# Mutating a minibinder against TNF receptor superfamily member 10B

The target is human tumor necrosis factor receptor superfamily member 10B.

Target sequence: ALITQQDLAPQQRVAPQQKRSSPSEGLCPPGHHISEDGRDCISCKYGQDYSTHWNDLLFCLRCTRCDSGEVELSPCTTTRNTVCQCEEGTFREEDSPEMCRKCRTGCPRGMVKVGDCTPWSDIECVHKESGSRADYKDDDDK

Starting binder sequence: NAALRARIRRLRREIAELLGQLPDLSNEEKQDIYQDFVEEARRDGLFSSPGSSSDARLRSRIRFYRAFYGYLRRELARRRARRAAAQ

Computed backbone of the complex, before any changes:
């Protein structure tokens, strides 16, 4: 059978219906929240708020707005939040409250680059070992 | 379970009534209060999986709604105190 645990919600029998139909077992589909009296599913507003799962949220969740220094990779829809990423050449480590910072342009003297600038990390530098690296594999270790 | 669902409905009504006592707040501001609570609850683990049974899920939702009700009562009290102090 192709039915999963998510299929316990009346996904197929409810999905083709109007999105303003009654909640199923007290839950509303993605892109909706439950009304105050619990009798209706109310649609989120595109570009303003969203919900990603079957839920009994009293309000849809507000869309994130990207900070200056970020680019929007995908817009907020009624079913997913905005996706923001640091601009090219900048990065921000996970769980950092800091804004995006510029990647370094090169490694300090005595070090070689082994990792590129990405939106999540600065370039990665390691010390040149005194010629005794045990595993030579490729001259392009960047 | 009809009893657990009836409790949820009652809690939703009480929450709606309490939100009505904040008439100077826009729907967006009420949404922001809700969203702040949801994020705090997530960090505190209140959204942890409640188990697979229908009763467990309903009891978890009751706990969530009770917590939000208490959060709203405190928010209302804070706003009333600020208003009184500003007078």
């Amino acid at each position: 059978a192709l039915i999963t645990q998510q299929d316990l919600a009346p996904q197929q029998r409810v999905a083709p219906q109007q999105k303003r139909s009654s909640p199923s077992e007290g839950l509303c589909p993605p892109g909706h929240h439950i009304s105050e009296d619990g009798r209706d599913c109310i649609s989120c507003k595109y570009g303003q708020d969203y919900s990603t799962h079957w839920n009994d949220l009293l309000f849809c969740l507000r869309c994130t707005r990207c900070d200056s220094g970020e680019v929007e990779l995908s817009p907020c829809t009624t079913t997913r939040n905005t996706v923001c990423q640091c601009e090219e050449g900048t990065f921000r480590e996970e769980d950092s409250p800091e804004m995006c910072r510029k990647c370094r342009t090169g490694c300090p003297r005595g070090m070689v680059k082994v990792g590129d600038c990405t939106p999540w990390s600065d370039i990665e530098c390691v010390h040149k070992e005194s010629g005794s690296r045990a595993d030579y594999k490729d001259d392009d270790d960047k | 379970n009809a009893a657990l669902r009836a409790r949820i409905r009652r809690l939703r009504r009480e929450i709606a009534e309490l939100l009505g006592q904040l008439p100077d707040l826009s729907n967006e501001e009420k949404q922001d209060i809700y969203q702040d609570f949801v994020e705090e609850a997530r960090r505190d683990g209140l959204f942890s999986s409640p188990g697979s049974s229908s009763d467990a899920r309903l009891r978890s939702r009751i706990r969530f709604y009770r917590a939000f009700y208490g959060y709203l009562r405190r928010e209302l009290a804070r706003r009333r105190a600020r208003r009184a102090a500003a007078q």

All structures and changes in binding described here are computed predictions, not measurements.

## 1. Position 30

The first mutant changes K to A at position 30, in the binder's second helix, where the lysine lies against the target's F59. Introduced into the starting design, it produces a predicted loss in binding, so that design remains the parent.

A30 still touches F59, and the binder's R12 gains a salt bridge to the target's D56. Lysine's long aliphatic stem probably covers the ring better than a methyl group can.

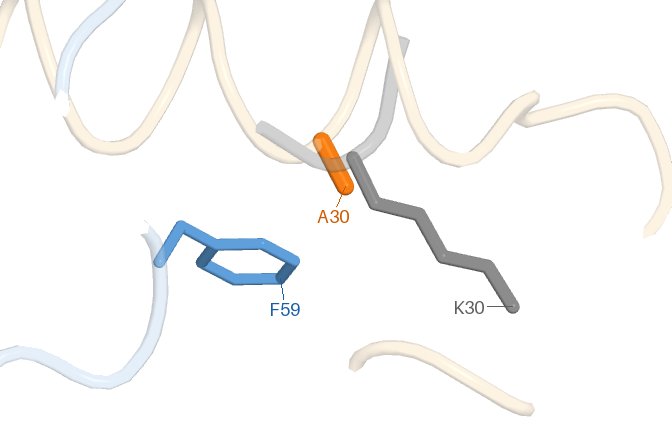
K to A at position 30 beside F59, with the old side chain gray, the new one orange and the target's residues blue. Here and below, any dashes link polar atoms that lie close in one sampled model; some don't hold up in repeat predictions, and the text doesn't count them.

## 2. Position 61

Here the change is R to A at position 61, in the third helix, where the arginine rests on the target's D56 and forms a salt bridge with it. Modelled binding drops sharply.

Alanine hardly reaches D56. Losing both the charge pair and the packing is the likely cause.

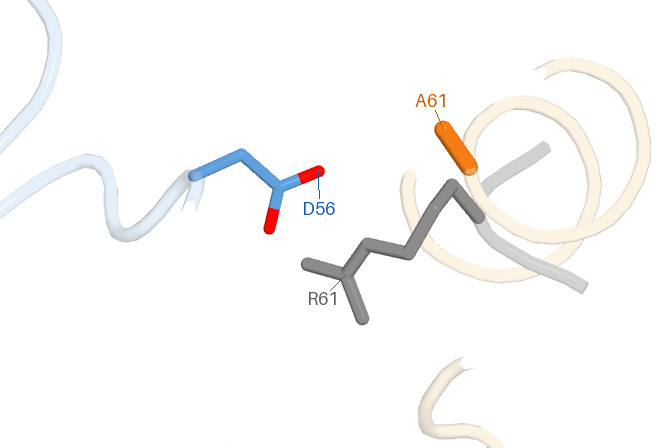
R to A at position 61, with the target's D56.

## 3. Positions 30, 31 and 32

This mutant combines K to N at position 30, Q to M at 31 and D to W at 32. In the parent, K30 and Q31 lean on the target's F59, Q31 hydrogen-bonds to its D49 and C60 backbone, and D32 pairs with its R62. The changes render the binder far less potent in the prediction.

No reliable complex emerges. Methionine and tryptophan cannot reproduce those polar interactions, but the blame cannot be divided among the changes.

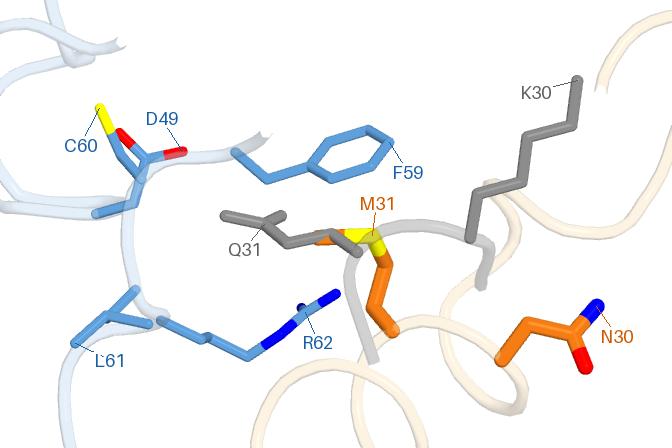
Q to M at 31 and K to N at 30, overlaid on the parent's pose, with the target's D49 and F59 through R62.

## 4. Positions 30, 31 and 56

Next come K to I at position 30, Q to R at 31 and A to S at 56. The first two replace residues lying on the target's F59, while A56, in the third helix, has no steady contact. The model flags a large loss of affinity.

Again the binder cannot be placed with confidence. Disrupting Q31's hydrogen bonds is a plausible cause, though not an isolated one.

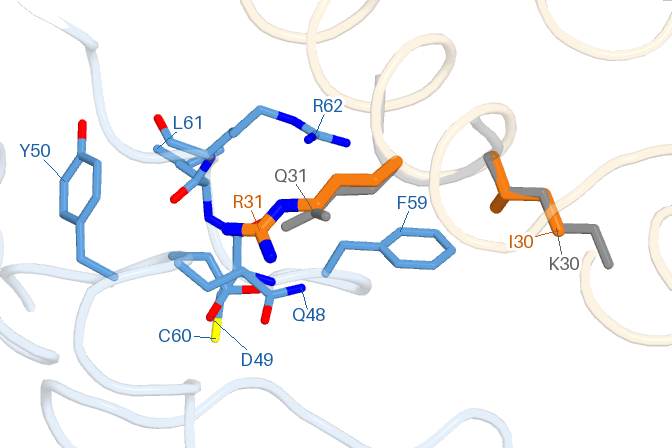
Q to R at 31 and K to I at 30, overlaid on the parent's pose, with the target's Q48 through Y50 and F59 through R62.

## 5. Position 30

With K to E at position 30, the charge beside the target's F59 is reversed. This mutant is expected to bind much less avidly than the parent.

Glutamate still packs on F59, so the contacts do not explain the drop. Since alanine also does worse, the positive charge may matter as well as the length, as several nearby target residues are acidic.

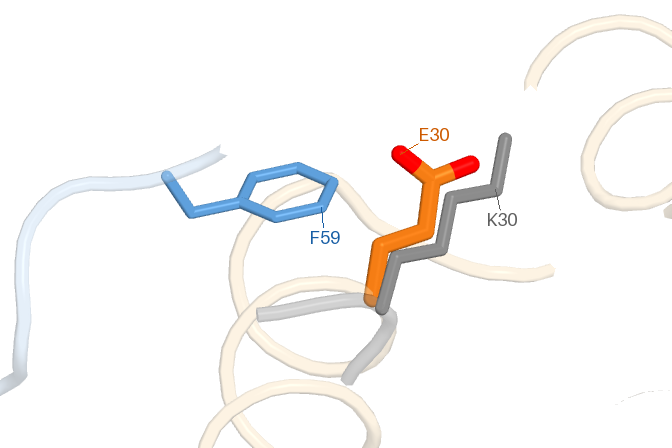
K to E at position 30, with the target's F59.

## 6. Positions 27, 35 and 54

The changes are N to Q at position 27, Q to L at 35 and S to R at 54. N27 grazes the target's F59, and S54 has no steady partner. Q35, in the second helix, packs on the target's L61 and R62 and hydrogen-bonds to the R62 backbone. Together they produce a predicted gain in binding, and this mutant becomes the parent.

L35 keeps the packing without the hydrogen bond. Q27 brushes the target's E36 and F59, and R54 just reaches its E25. A better hydrophobic match to L61 or attraction to E25 could each contribute.

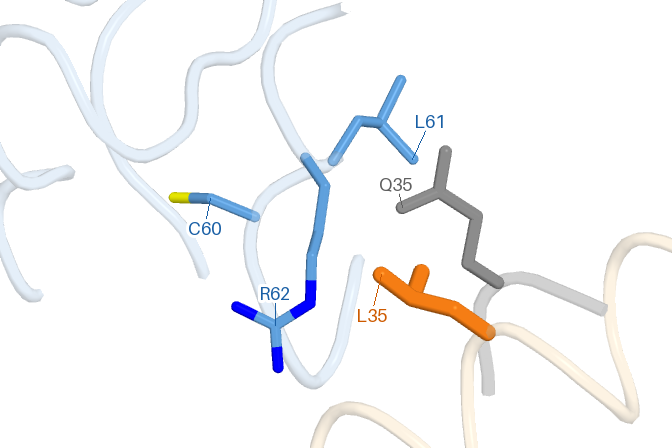
Q to L at position 35, with the target's C60, L61 and R62.

## 7. Position 12

This mutant carries R to N at position 12, in the first helix, where arginine stretches across the target's I34, G38 and L58. Computed binding falls far below the parent's.

N12 only skims the target's E36, and the binder shifts. Its Y34 loses a hydrogen bond to the L58 backbone, while its R61 and Y65 stop packing on D56 and L58, respectively. The long arginine seems to help seat all three helices.

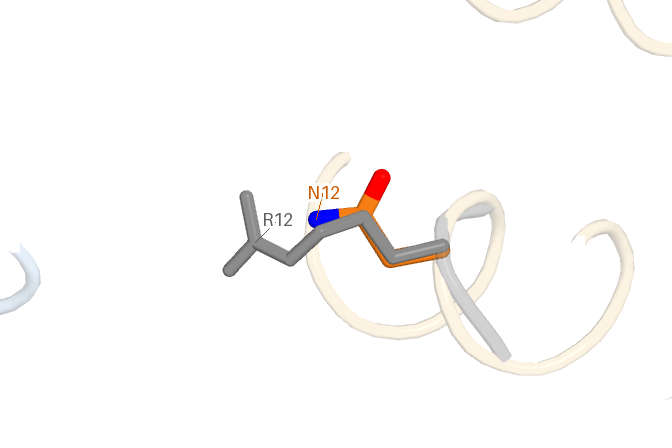
R to N at position 12, with the parent overlaid on the new pose and no target residue near enough to draw.

## 8. Positions 20, 28 and 30

Here G to R at position 20 joins E to D at 28 and K to A at 30. G20 has no steady contact, E28's backbone hydrogen-bonds to the target's R62, and K30 covers its F59. The changes leave predicted potency about the same, and the parent is kept.

R20 forms a salt bridge with the target's E36, D28 adds one with R62, and A30 stays on F59. The pose shifts, however, and L35 comes off R62. The new charge pairs may merely offset poorer packing.

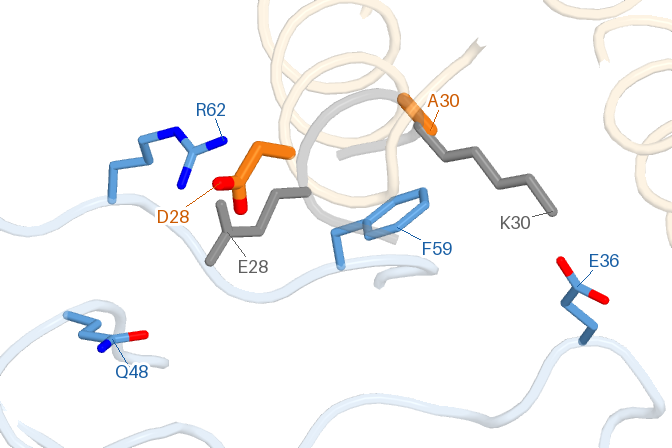
E to D at 28 and K to A at 30, with the target's E36, Q48, F59 and R62.

## 9. Positions 12, 30 and 68

The changes are R to N at position 12, K to R at 30 and F to L at 68. R12 and the third helix's F68 both touch the target's L58, and K30 touches its F59. The prediction signals a severe loss of affinity.

The model finds no dependable pose. The change at 12 is very damaging alone, so we learn little about the other two.

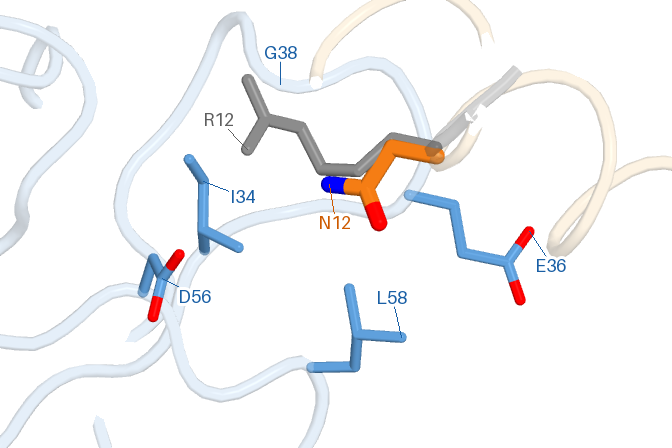
R to N at position 12, overlaid on the parent's pose, with the target's I34, E36, G38, D56 and L58.

## 10. Position 35

L to R at position 35 replaces the leucine lying against the target's L61 and R62. The mutant should bind far more weakly than the parent, according to the model.

Its placement is uncertain. A long, positive side chain next to R62 probably brings both crowding and repulsion.

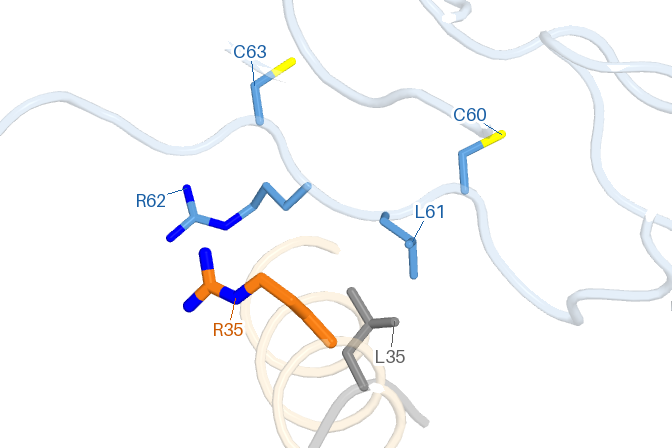
L to R at position 35, with the target's C60 through C63.

## 11. Position 68

F to A at position 68 removes a ring that rests on the target's L58. In the parent, this produces a predicted loss in binding.

A68 has no steady contact. The binder's I15 now packs on L58, but apparently cannot make up for the missing aromatic surface.

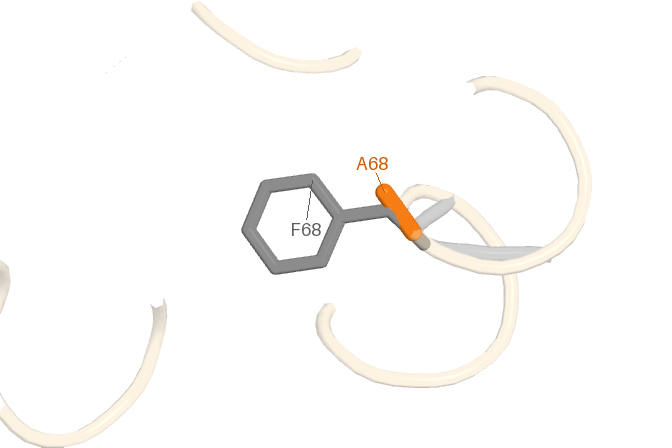
F to A at position 68, with the parent overlaid on the new pose and no target residue within drawing range.

## 12. Position 16

A to F at position 16 enlarges a first-helix residue that touches the target's E36. Modelled binding moves neither clearly up nor down, and the parent stays.

F16 reaches the target's L58 and F59 as well as E36. There appears to be room for a ring, but the added contacts bring no evident benefit.

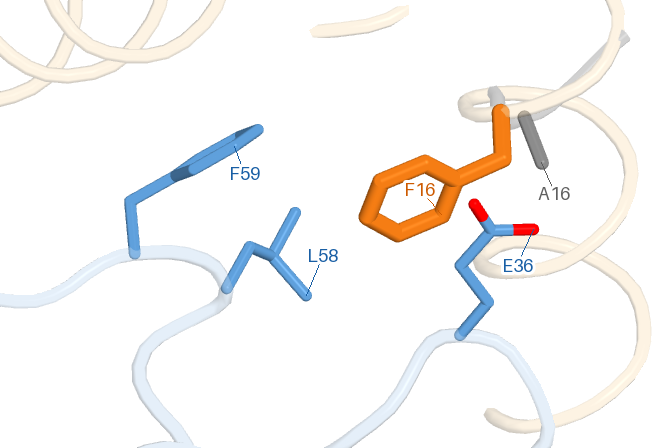
A to F at position 16, with the parent overlaid on the new pose and the target's E36, L58 and F59.

## 13. Positions 30, 35 and 54

This mutant has K to A at position 30, L to Q at 35 and R to E at 54. The old residues meet the target at F59, at L61 and R62, and lightly at E25, respectively. The combination makes the binder much less potent by prediction.

A30 still touches F59 and Q35 recovers its hydrogen bond to the R62 backbone, but E54 has no steady contact. Repulsion from E25 may add to the cost of alanine at 30, although these effects are not separated.

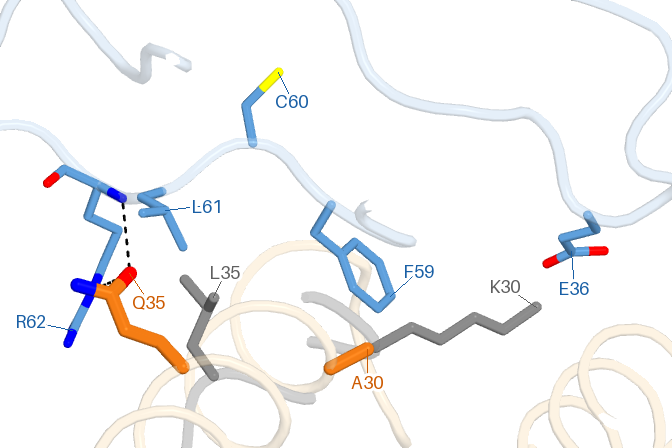
L to Q at 35 and K to A at 30, with the target's E36 and F59 through R62.

## 14. Position 35

L to H at position 35 puts an imidazole where leucine meets the target's L61 and R62. The calculation points to a large affinity loss.

H35 makes only glancing contact with either. The binder's E28 loses its backbone hydrogen bond to R62, while I15 gains packing on the target's L58. The rigid, polar ring probably fits this spot poorly.

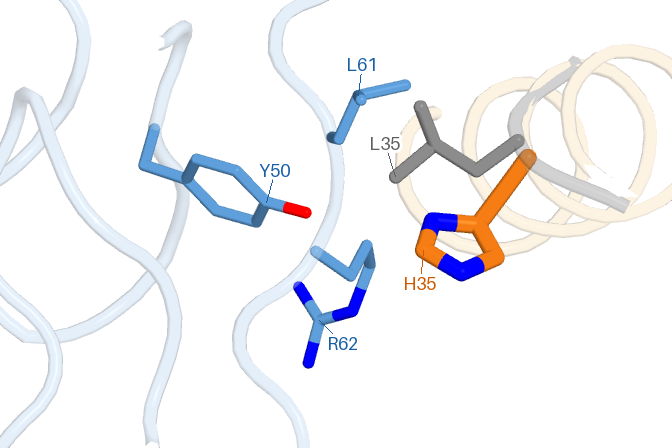
L to H at position 35, with the parent overlaid on the new pose and the target's Y50, L61 and R62.

## 15. Position 31

The change is Q to I at position 31. The parent's glutamine hydrogen-bonds to the target's D49, R62 and C60 backbone, and packs on F59 and R62. This mutant is expected to bind far less tightly.

Isoleucine keeps the packing but none of the hydrogen bonds, which suggests that the amide is what counts. That fits the poor predictions for mutants 3 and 4, which also lack it.

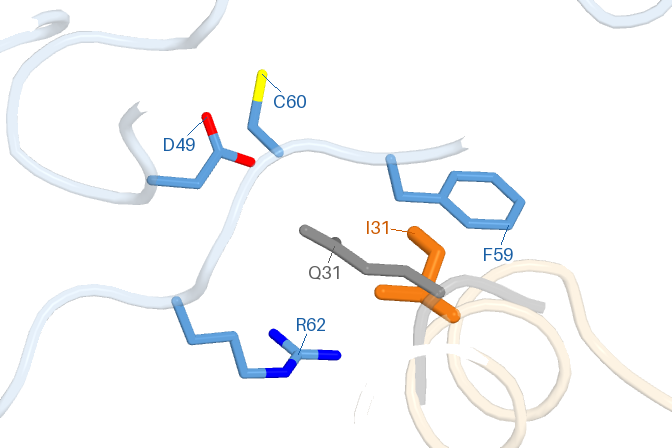
Q to I at position 31, with the target's D49, F59, C60 and R62.

## 16. Position 35

L to T at position 35 puts a small, polar residue in place of the leucine packed on the target's L61 and R62. It produces a predicted gain in binding, and this mutant becomes the parent.

T35 hydrogen-bonds to the R62 backbone. E28 loses its backbone bond to R62, but the binder's I15, L19 and Y34 gain packing on the target's L58, F59 and L61, respectively. Glutamine also bonds to the R62 backbone, so threonine's advantage may be doing so compactly, letting its neighbors settle closer.

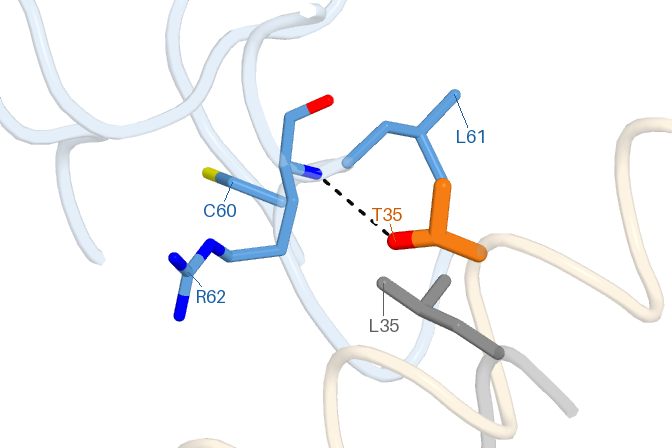
L to T at position 35, with the target's C60, L61 and R62.

## 17. Positions 20, 30 and 71

This mutant combines G to K at position 20, K to A at 30 and Y to R at 71, in the third helix. Of the old residues, only K30 has a steady contact, with the target's F59. Computed binding moves downward, and the parent is retained.

K20 brushes the target's E36, R71 finds no steady partner, and A30 scarcely touches F59. The loss echoes mutant 1, though the other changes may contribute.

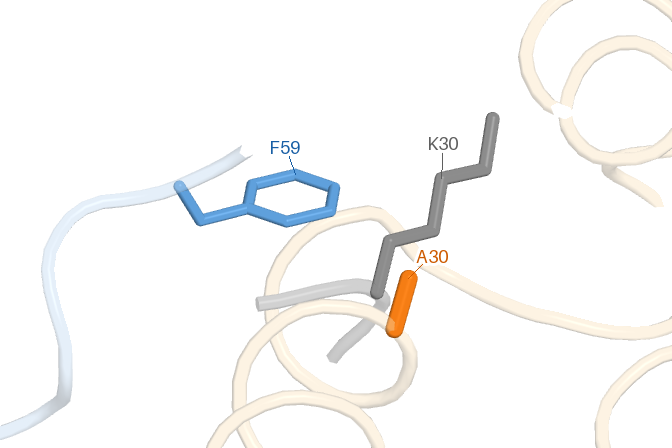
K to A at position 30, with the target's F59.

## What the target wants

The best design is mutant 16, with a confidently modelled interface and predicted binding far better than the start. Overall, it carries N to Q at position 27, Q to T at 35 and S to R at 54.

Final binder sequence: NAALRARIRRLRREIAELLGQLPDLSQEEKQDIYTDFVEEARRDGLFSSPGSSRDARLRSRIRFYRAFYGYLRRELARRRARRAAAQ

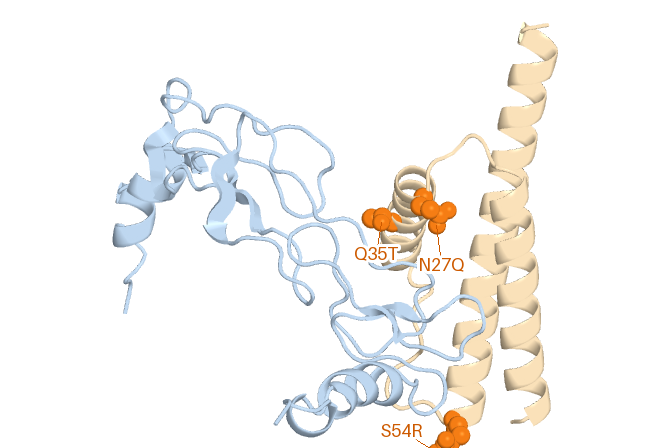
The final complex, with the target pale blue, the binder pale orange and the side chains that differ from the start as orange spheres.

The predictions favor covering the target's hydrophobic L57, L58, F59 and L61 with long or nonpolar side chains. The binder's R12, I15, Y34, Y65 and F68 surround L58, its L19, K30, Q31 and Y34 meet F59, and its Y34 and V38 lie on L61. Length at 12, lysine at 30 and a large hydrophobic residue at 68 all look worth keeping.

Around that patch, they favor well-placed polar groups. Glutamine at 31 bonds to the target's D49 and C60 backbone, and compact threonine at 35 to its R62 backbone, while Y34 and Y65 bond to the backbone at L58 and D56. The binder's R61 pairs with the target's D56, and its E28 and D32 with R62. Its R54 pairs with E25, though that change is never tested alone.

The predictions argue against shortening 12, 30, 61 or 68, placing an acid at 30, removing the amide at 31, or putting arginine or histidine at 35. Extra contacts from 16 or 20 bring no evident predicted gain in the mutants tried.